The surface this nanobody covers on a plasmid stabilization protein from Bacteroidota runs from a lysine-rich N-terminal loop, along a short strand and across neighboring helices. Binding effects and structures described here all come from computation, with no experimental measurement behind them.

The target sequence is: MVKKKLPEIRWAQSAETSLRKAYQHIKETSVVNAENVKKTIIGMIDKLPENPQRYAVDKFKRNNPGNYRAFEKYNYRIAYKHTDKEIHILRIRHVRQEPLEY

The starting nanobody is: EVQLVESGGGVVQPGGSLRLSCAASGFTISDHVMYWYRQAAGIERELIARIGTEGITNYVDSVKGRFTISRDNSENTMYLQMNSLRAEDTGLYYCAAQFLDLTVGLSRRYWGQGTLVTVSS

Modelled complex:
């Protein structure tokens, strides 16, 4: 019988900073939209522990062993790493920024 | 000013039930992701249940179907209903909160002091 852990969500400081900057940028035109974007992205992240493999393997992760994945929402790309114990939110970048491998 | 206080722990026999409470002050629990953790002696603290701001719940497999996380927004209190208790459920149970305020930081957890659950015959 296999016991599955419930992974913890952990945020890299740079990813938190990027989300904050994205929020502040959107808020310049609409507080309501900024709140909706923040809520939706965090909500999608909150669902990852149920199925960490829901999104595709991250094409920008060099030598990806298969547990670095990413999704896009509202023109932002959210990259994460998953293990049995945690989901680590690594990067949030606007899709029109130059892709940067990591 | 942020405080989480667990209660409801105790000694029960196998097959019994307990309801743990996590009373929150200094914030509104419905605006945050809330958690239950447990820690058995000599083992790392384990995340066992999560409830998101929209009410979506997740459970570790070992408690799924036996434990139910819920919250009462009028009492600003989160609950863990534990049924069909087993000896391996013995441990110190903590509640925790993740704030969604970007100035606080999304990795930060606020913790209670824990309440002890002992399942023994």
């Amino acid at each position: 019988m296999v016991k599955k852990k419930l992974p913890e969500i952990r945020w890299a400081q740079s990813a938190e900073t990027s989300l904050r900057k994205a929020y502040q940028h959107i808020k310049e035109t609409s507080v309501v939209n900024a709140e909706n974007v923040k809520k939706t992205i965090i909500g999608m992240i909150d669902k990852l522990p149920e199925n960490p493999q829901r999104y595709a393997v991250d094409k920008f992760k060099r030598n990806n062993p298969g547990n670095y994945r990413a999704f896009e929402k509202y023109n932002y790309r959210i990259a994460y790493k998953h293990t049995d114990k945690e989901i680590h939110i690594l990067r949030i970048r606007h899709v029109r920024q130059e892709p940067l491998e990591y | 000013e942020v405080q989480l206080v667990e209660s409801g722990g105790g000694v029960v026999q196998p097959g019994g039930s307990l309801r743990l409470s996590c009373a929150a002050s200094g914030f509104t629990i419905s605006d945050h992701v809330m958690y239950w953790y447990r820690q058995a002696a000599g083992i790392e603290r384990e995340l066992i249940a999560r409830i998101g701001t929209e009410g979506i719940t997740n459970y570790v497999d070992s408690v799924k179907g036996r434990f139910t996380i819920s919250r009462d927004n009028s009492e600003n209190t989160m609950y863990l209903q534990m049924n069909s208790l087993r000896a391996e459920d013995t441990g110190l149970y903590y509640c925790a909160a993740q704030f969604l305020d970007l100035t606080v930081g999304l990795s930060r957890r606020y913790w209670g002091q824990g309440t002890l659950v002992t399942v023994s015959s």

Residues are numbered sequentially along each chain, not by an antibody scheme. Each mutant is compared with the parent sequence, meaning the best design so far.

The first mutant is N58H/L106N. In the binder's CDR2, N58 rests against target L6, while L106 in CDR3 touches target W11, E16 and I42 and hydrogen-bonds to E16 through its backbone. The pair is predicted to diminish binding sharply, and no reliable pose emerges. Placing a polar amide beside W11 and I42 may sacrifice hydrophobic packing, though the histidine could also contribute.

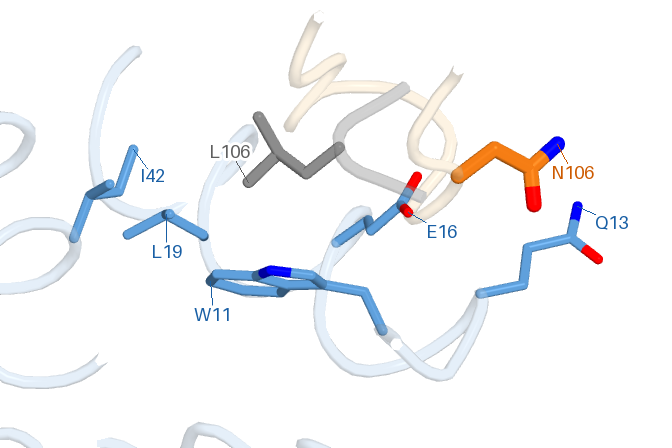
L106N is overlaid on the parent's pose near target W11, E16 and I42, with the old side chain gray, the new one orange and target residues blue. Dashes in these pictures mark polar contacts in a single prediction; the description keeps to bonds found in a majority of the models.

L102Y changes a CDR3 leucine that sits among target L19, R20, Y23 and K38. This swap is expected to reduce affinity greatly, leaving the binder without a dependable placement. Even arginine and lysine offer greasy stems to pack against, so tyrosine's polar tip may be hard to accommodate here.

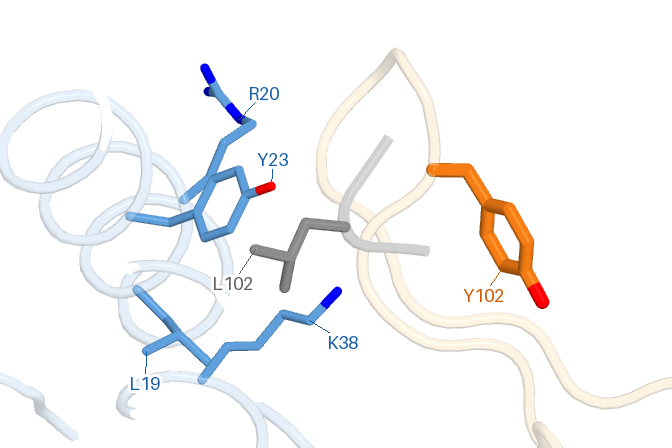
L102Y is laid onto the parent's pose among target L19, R20, Y23 and K38.

R50Y/G105D alters two loops. R50 in CDR2 hydrogen-bonds to the backbone of target P7 and touches P49, while G105 in CDR3 only grazes target E16. Together the swaps are predicted to diminish binding severely. The resulting pose is uncertain, but losing arginine's hydrogen bond and bringing an acid close to E16 are both plausible costs.

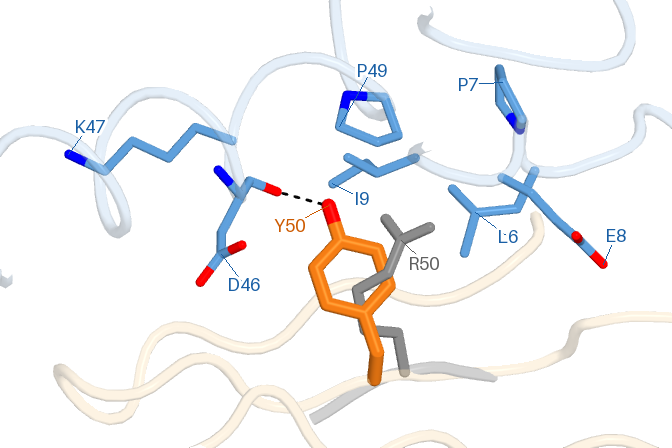
R50Y is shown with target P7, E8, I9 and P49.

R50F/L106Y replaces the same arginine, with its contacts to target P7 and P49, and the leucine lying against target W11, E16 and I42. Expected affinity is much reduced, and the complex cannot be modelled with confidence. Phenylalanine has no side-chain hydrogen-bond donor and tyrosine may crowd the leucine's site, so either could be responsible.

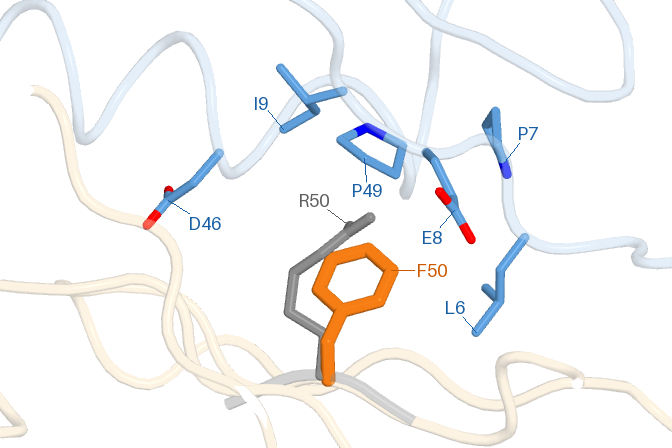
R50F appears beside target P7, E8, I9 and P49.

G105S adds a small side chain where the binder's glycine only brushes target E16. The swap is predicted to boost binding. S105 now hydrogen-bonds to E16, and pairing a hydroxyl with that carboxylate apparently outweighs two losses elsewhere: binder R50 leaves target P49, and binder L106 leaves target I42. This mutant becomes the parent sequence.

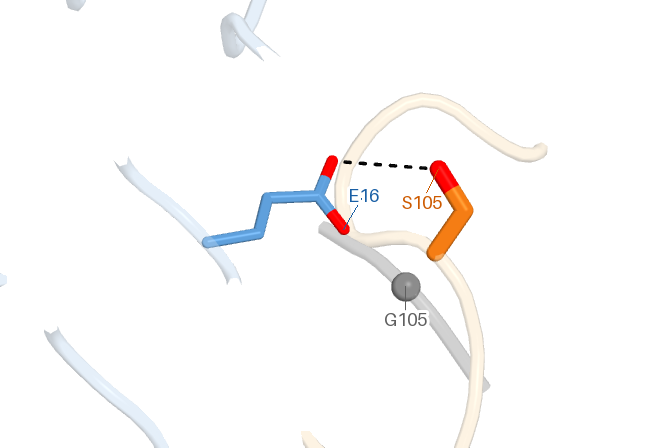
G105S is shown next to target E16.

I56L reshapes a CDR2 side chain that lies against target G43 and K47. Predicted binding is essentially unchanged. Leucine keeps K47 and trades G43 for E50, suggesting that two similar hydrophobic shapes serve about equally well. The parent sequence retains I56.

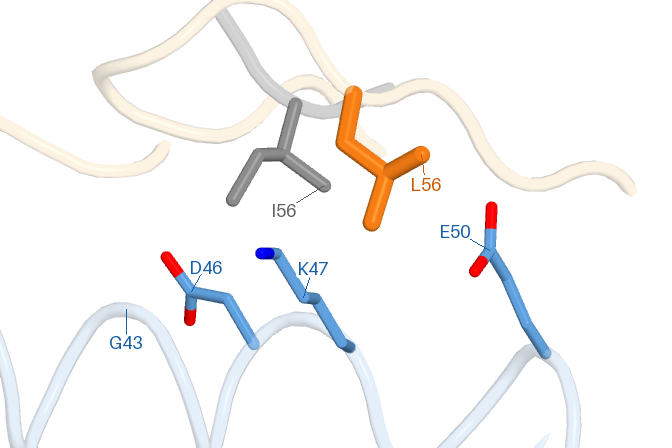
I56L is drawn with target G43, D46, K47 and E50.

L102E/S107Y makes two swaps in CDR3. Binder L102 touches target L19, Y23 and K38 and uses its backbone to hydrogen-bond to R20, while binder S107 hydrogen-bonds to the backbone of target W11. The mutant is expected to reduce affinity drastically, and it yields no trustworthy pose. Burying a charge in leucine's place may be costly, and tyrosine is probably too long to reproduce serine's bond.

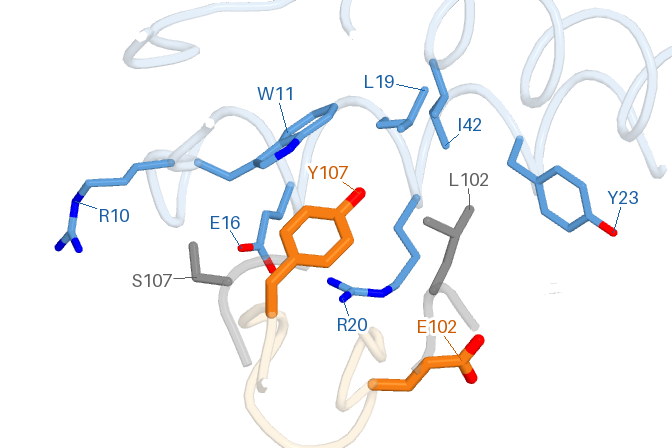
S107Y and L102E are overlaid on the parent's pose near target R10, W11, L19, R20 and Y23.

S105K replaces the binder serine that hydrogen-bonds to target E16. Lysine is predicted to diminish binding steeply, with no clear docking arrangement. An opposite charge looks attractive beside a glutamate, but the long side chain may simply not fit where serine does.

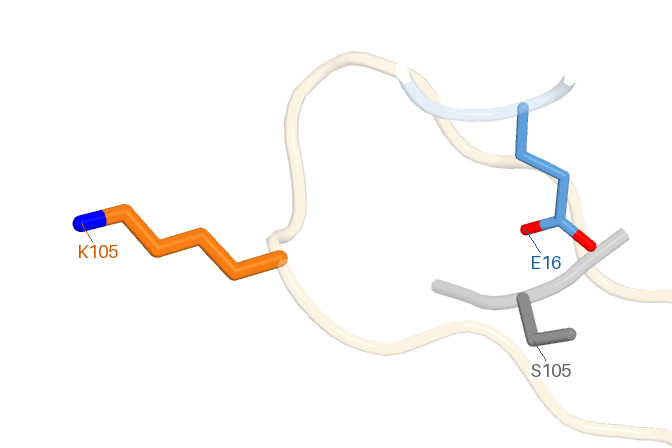
S105K is laid onto the parent's pose beside target E16.

L102Y returns, now in the parent sequence carrying S105, where the leucine contacts target L19, Y23 and K38 and its backbone bonds to R20. The swap is expected to reduce affinity. Y102 touches only R20, and binder L100 loses its contacts with target K38 and I42. Binder Y37 also stops packing against target E8, although CDR2 gains contacts with D46 and P49. The likely problem is that tyrosine fails to settle into leucine's site and disturbs the surrounding loop.

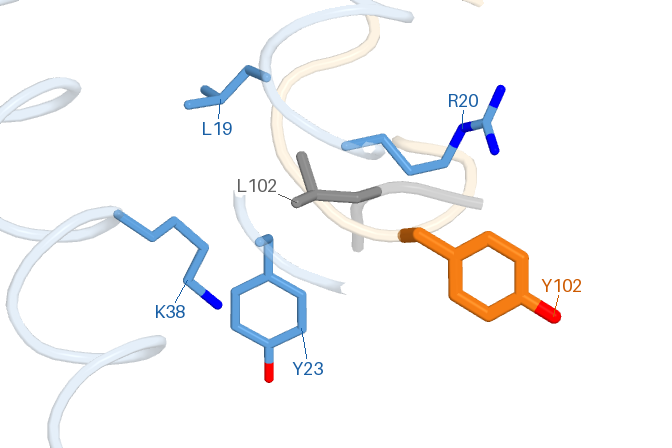
L102Y is shown among target L19, R20, Y23 and K38.

L102F/S107N changes that same leucine beside target L19, Y23 and K38, along with the serine bonded to the backbone of target W11. This combination is predicted to boost binding strongly, and it becomes the parent sequence. F102 nestles against L19, R20, Y23 and K38. N107 keeps the W11 backbone bond, lies against target R10 and W11, and adds a hydrogen bond to E16. Binder I56 also picks up target D46. A nonpolar ring plausibly fills the helical site while the amide links strand and helix, but neither swap appears alone, so the credit cannot be divided.

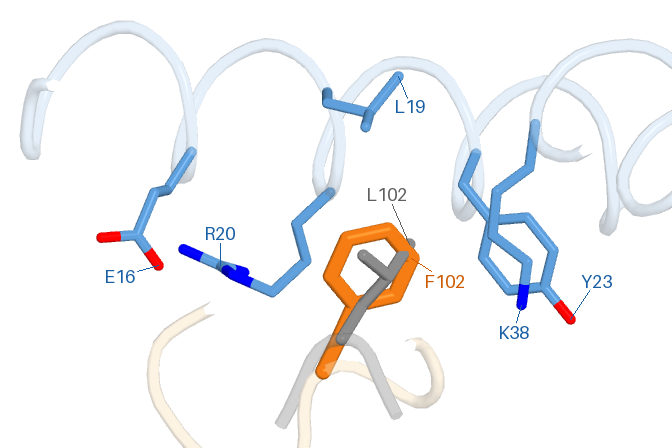
L102F is drawn with target L19, R20, Y23 and K38.

E54G/I56R moves to CDR2, where E54 touches target K39 and I56 spans target G43, D46 and K47. The two swaps are expected to reduce affinity. G54 makes no lasting contact. R56 keeps K47 and forms a salt bridge with target E50, but also approaches the target's own R54. Lost packing and repulsion between the arginines may outweigh the new ion pair.

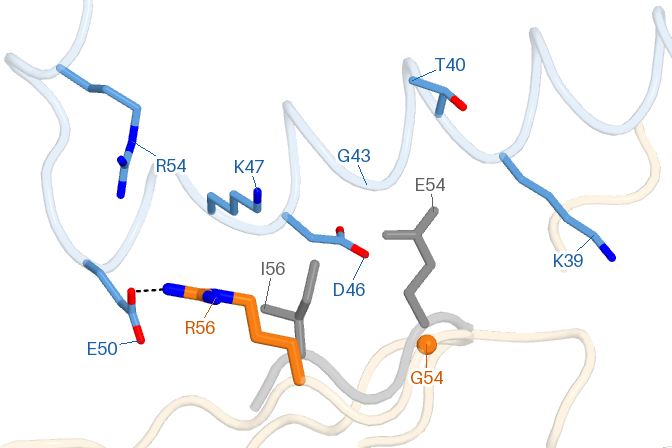
I56R and E54G appear with target K39, G43, D46, K47, E50 and R54.

N58F replaces a CDR2 asparagine that, in this parent sequence, touches target L6 and E50 and hydrogen-bonds to the latter. The prediction is diminished binding. Phenylalanine still touches both residues but cannot make the bond. The binder also shifts, bringing its T53 against target K39 and separating its framework Y37 from target E8. The amide may therefore help hold the whole nanobody in register.

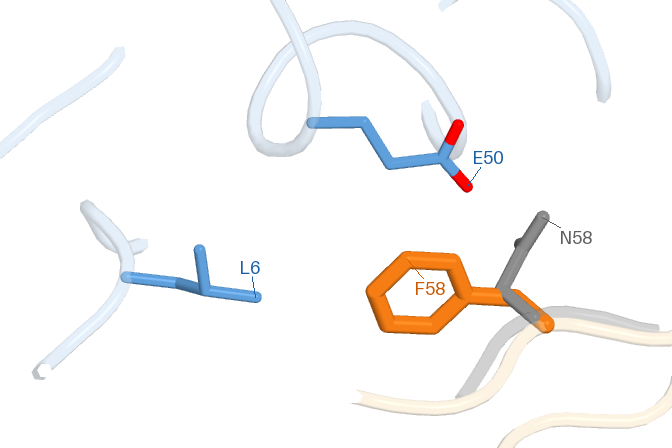
N58F is shown near target L6 and E50, with the parent laid onto the mutant's pose.

In G52Y/N107I, the CDR2 glycine being replaced scarcely reaches target D46, whereas the CDR3 asparagine contacts target R10, W11 and E16. This mutant is predicted to diminish binding heavily, and its placement is unresolved. Isoleucine cannot supply asparagine's side-chain hydrogen bonds, and there may be no room for a ring at position 52.

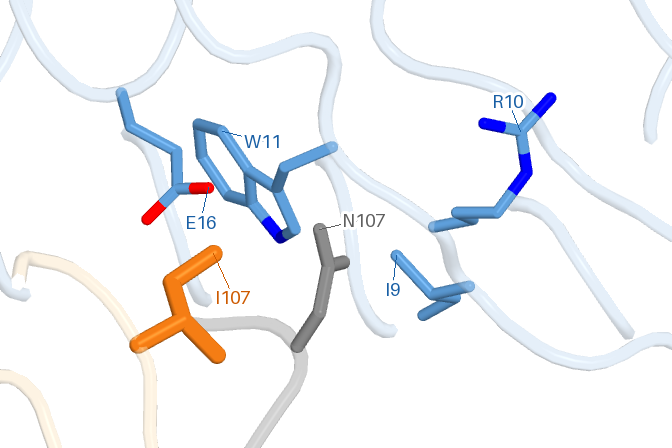
N107I is overlaid on the parent's pose by target I9, R10, W11 and E16.

L106Y changes only the CDR3 leucine that leans on target W11 and E16 and bonds to E16 through its backbone. On its own, the swap is expected to reduce affinity greatly. No convincing pose results. A larger, rigid ring could displace the loop and its hydrogen bonds, which would also fit the outcome of R50F/L106Y.

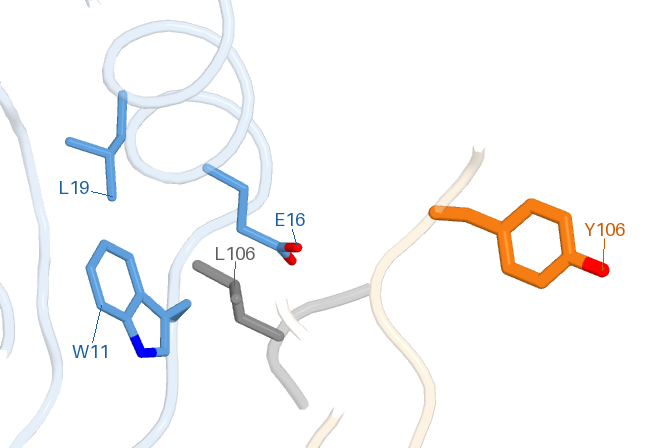
L106Y is laid onto the parent's pose near target W11, E16 and L19.

L100F/N107D stays within CDR3. L100 touches target I42 and makes a backbone hydrogen bond to K38, while N107 lies along target R10 and W11, bonding to the W11 backbone and to E16. Predicted binding is sharply diminished. F100 adds contact with W11, D107 forms a salt bridge with R10, and binder R109 bonds to the backbone of target I9. However, position 107 loses its E16 bond, and binder I56 loses target G43 and D46. An acid near E16 may be unfavorable, but the contacts do not fully explain so large a drop or single out either swap.

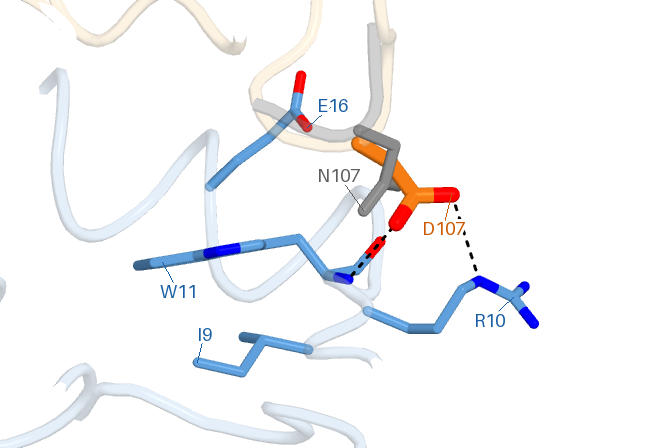
N107D is drawn beside target I9, R10, W11 and E16.

G52R/L106R puts arginines in place of the glycine skimming target D46 and the leucine against target W11 and E16. The pair is expected to reduce affinity by a wide margin, and no pose is reliable enough to read contacts from. Although each position has an acidic neighbor on the target, crowding or lost hydrophobic packing probably outweighs any attraction.

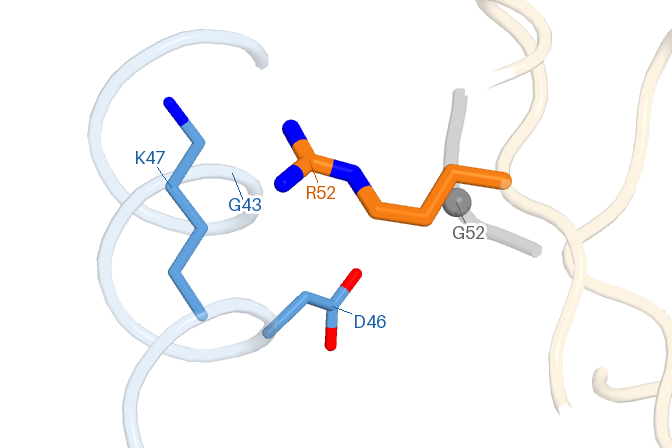
G52R is shown with target G43, D46 and K47.

The best design in the series carries L102F/G105S/S107N. Its interface is confidently modelled, and the three swaps together are expected to enhance affinity greatly over the start.

Its sequence is: EVQLVESGGGVVQPGGSLRLSCAASGFTISDHVMYWYRQAAGIERELIARIGTEGITNYVDSVKGRFTISRDNSENTMYLQMNSLRAEDTGLYYCAAQFLDFTVSLNRRYWGQGTLVTVSS

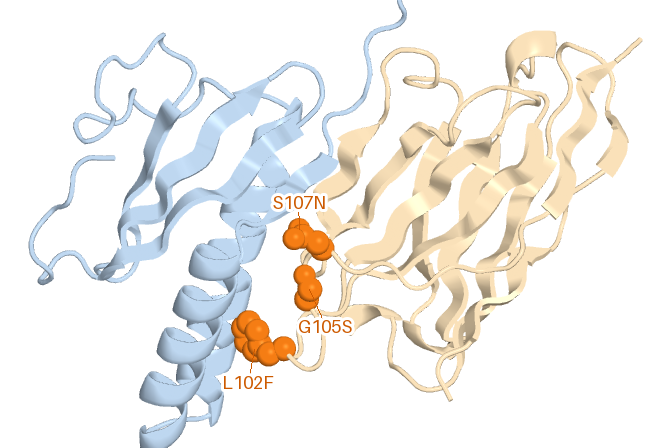
The whole final complex shows the target in pale blue and the binder in pale orange, with side chains that differ from the start as orange spheres.

For this target, the predictions favor a CDR3 that combines nonpolar packing with compact, neutral hydrogen-bonding groups. Binder L100 covers target I42, F102 sits among target L19, R20, Y23 and K38, and L106 lies against target W11. Binder S105 and N107 both hydrogen-bond to target E16, with N107 also holding the W11 backbone. The support for S105 comes from a single swap, whereas F102 and N107 are supported as a pair.

Outside CDR3, the models prefer an aliphatic side chain at binder position 56, either isoleucine or leucine, and asparagine at 58 to bond with target E50. Framework Y37, L47 and V60 complete the interface along target K5, L6 and E8, although no mutant tests them.

The clearest things to avoid in the binder are tyrosine at 102 or 106, lysine at 105 and phenylalanine at 58, each predicted to diminish binding on its own. Paired swaps also argue, less directly, against aromatics at 50, bulk at 52 and new charges in CDR3. Across this highly charged surface, the predictions favor close fit and neutral hydrogen bonds over adding a charge simply because its opposite lies nearby.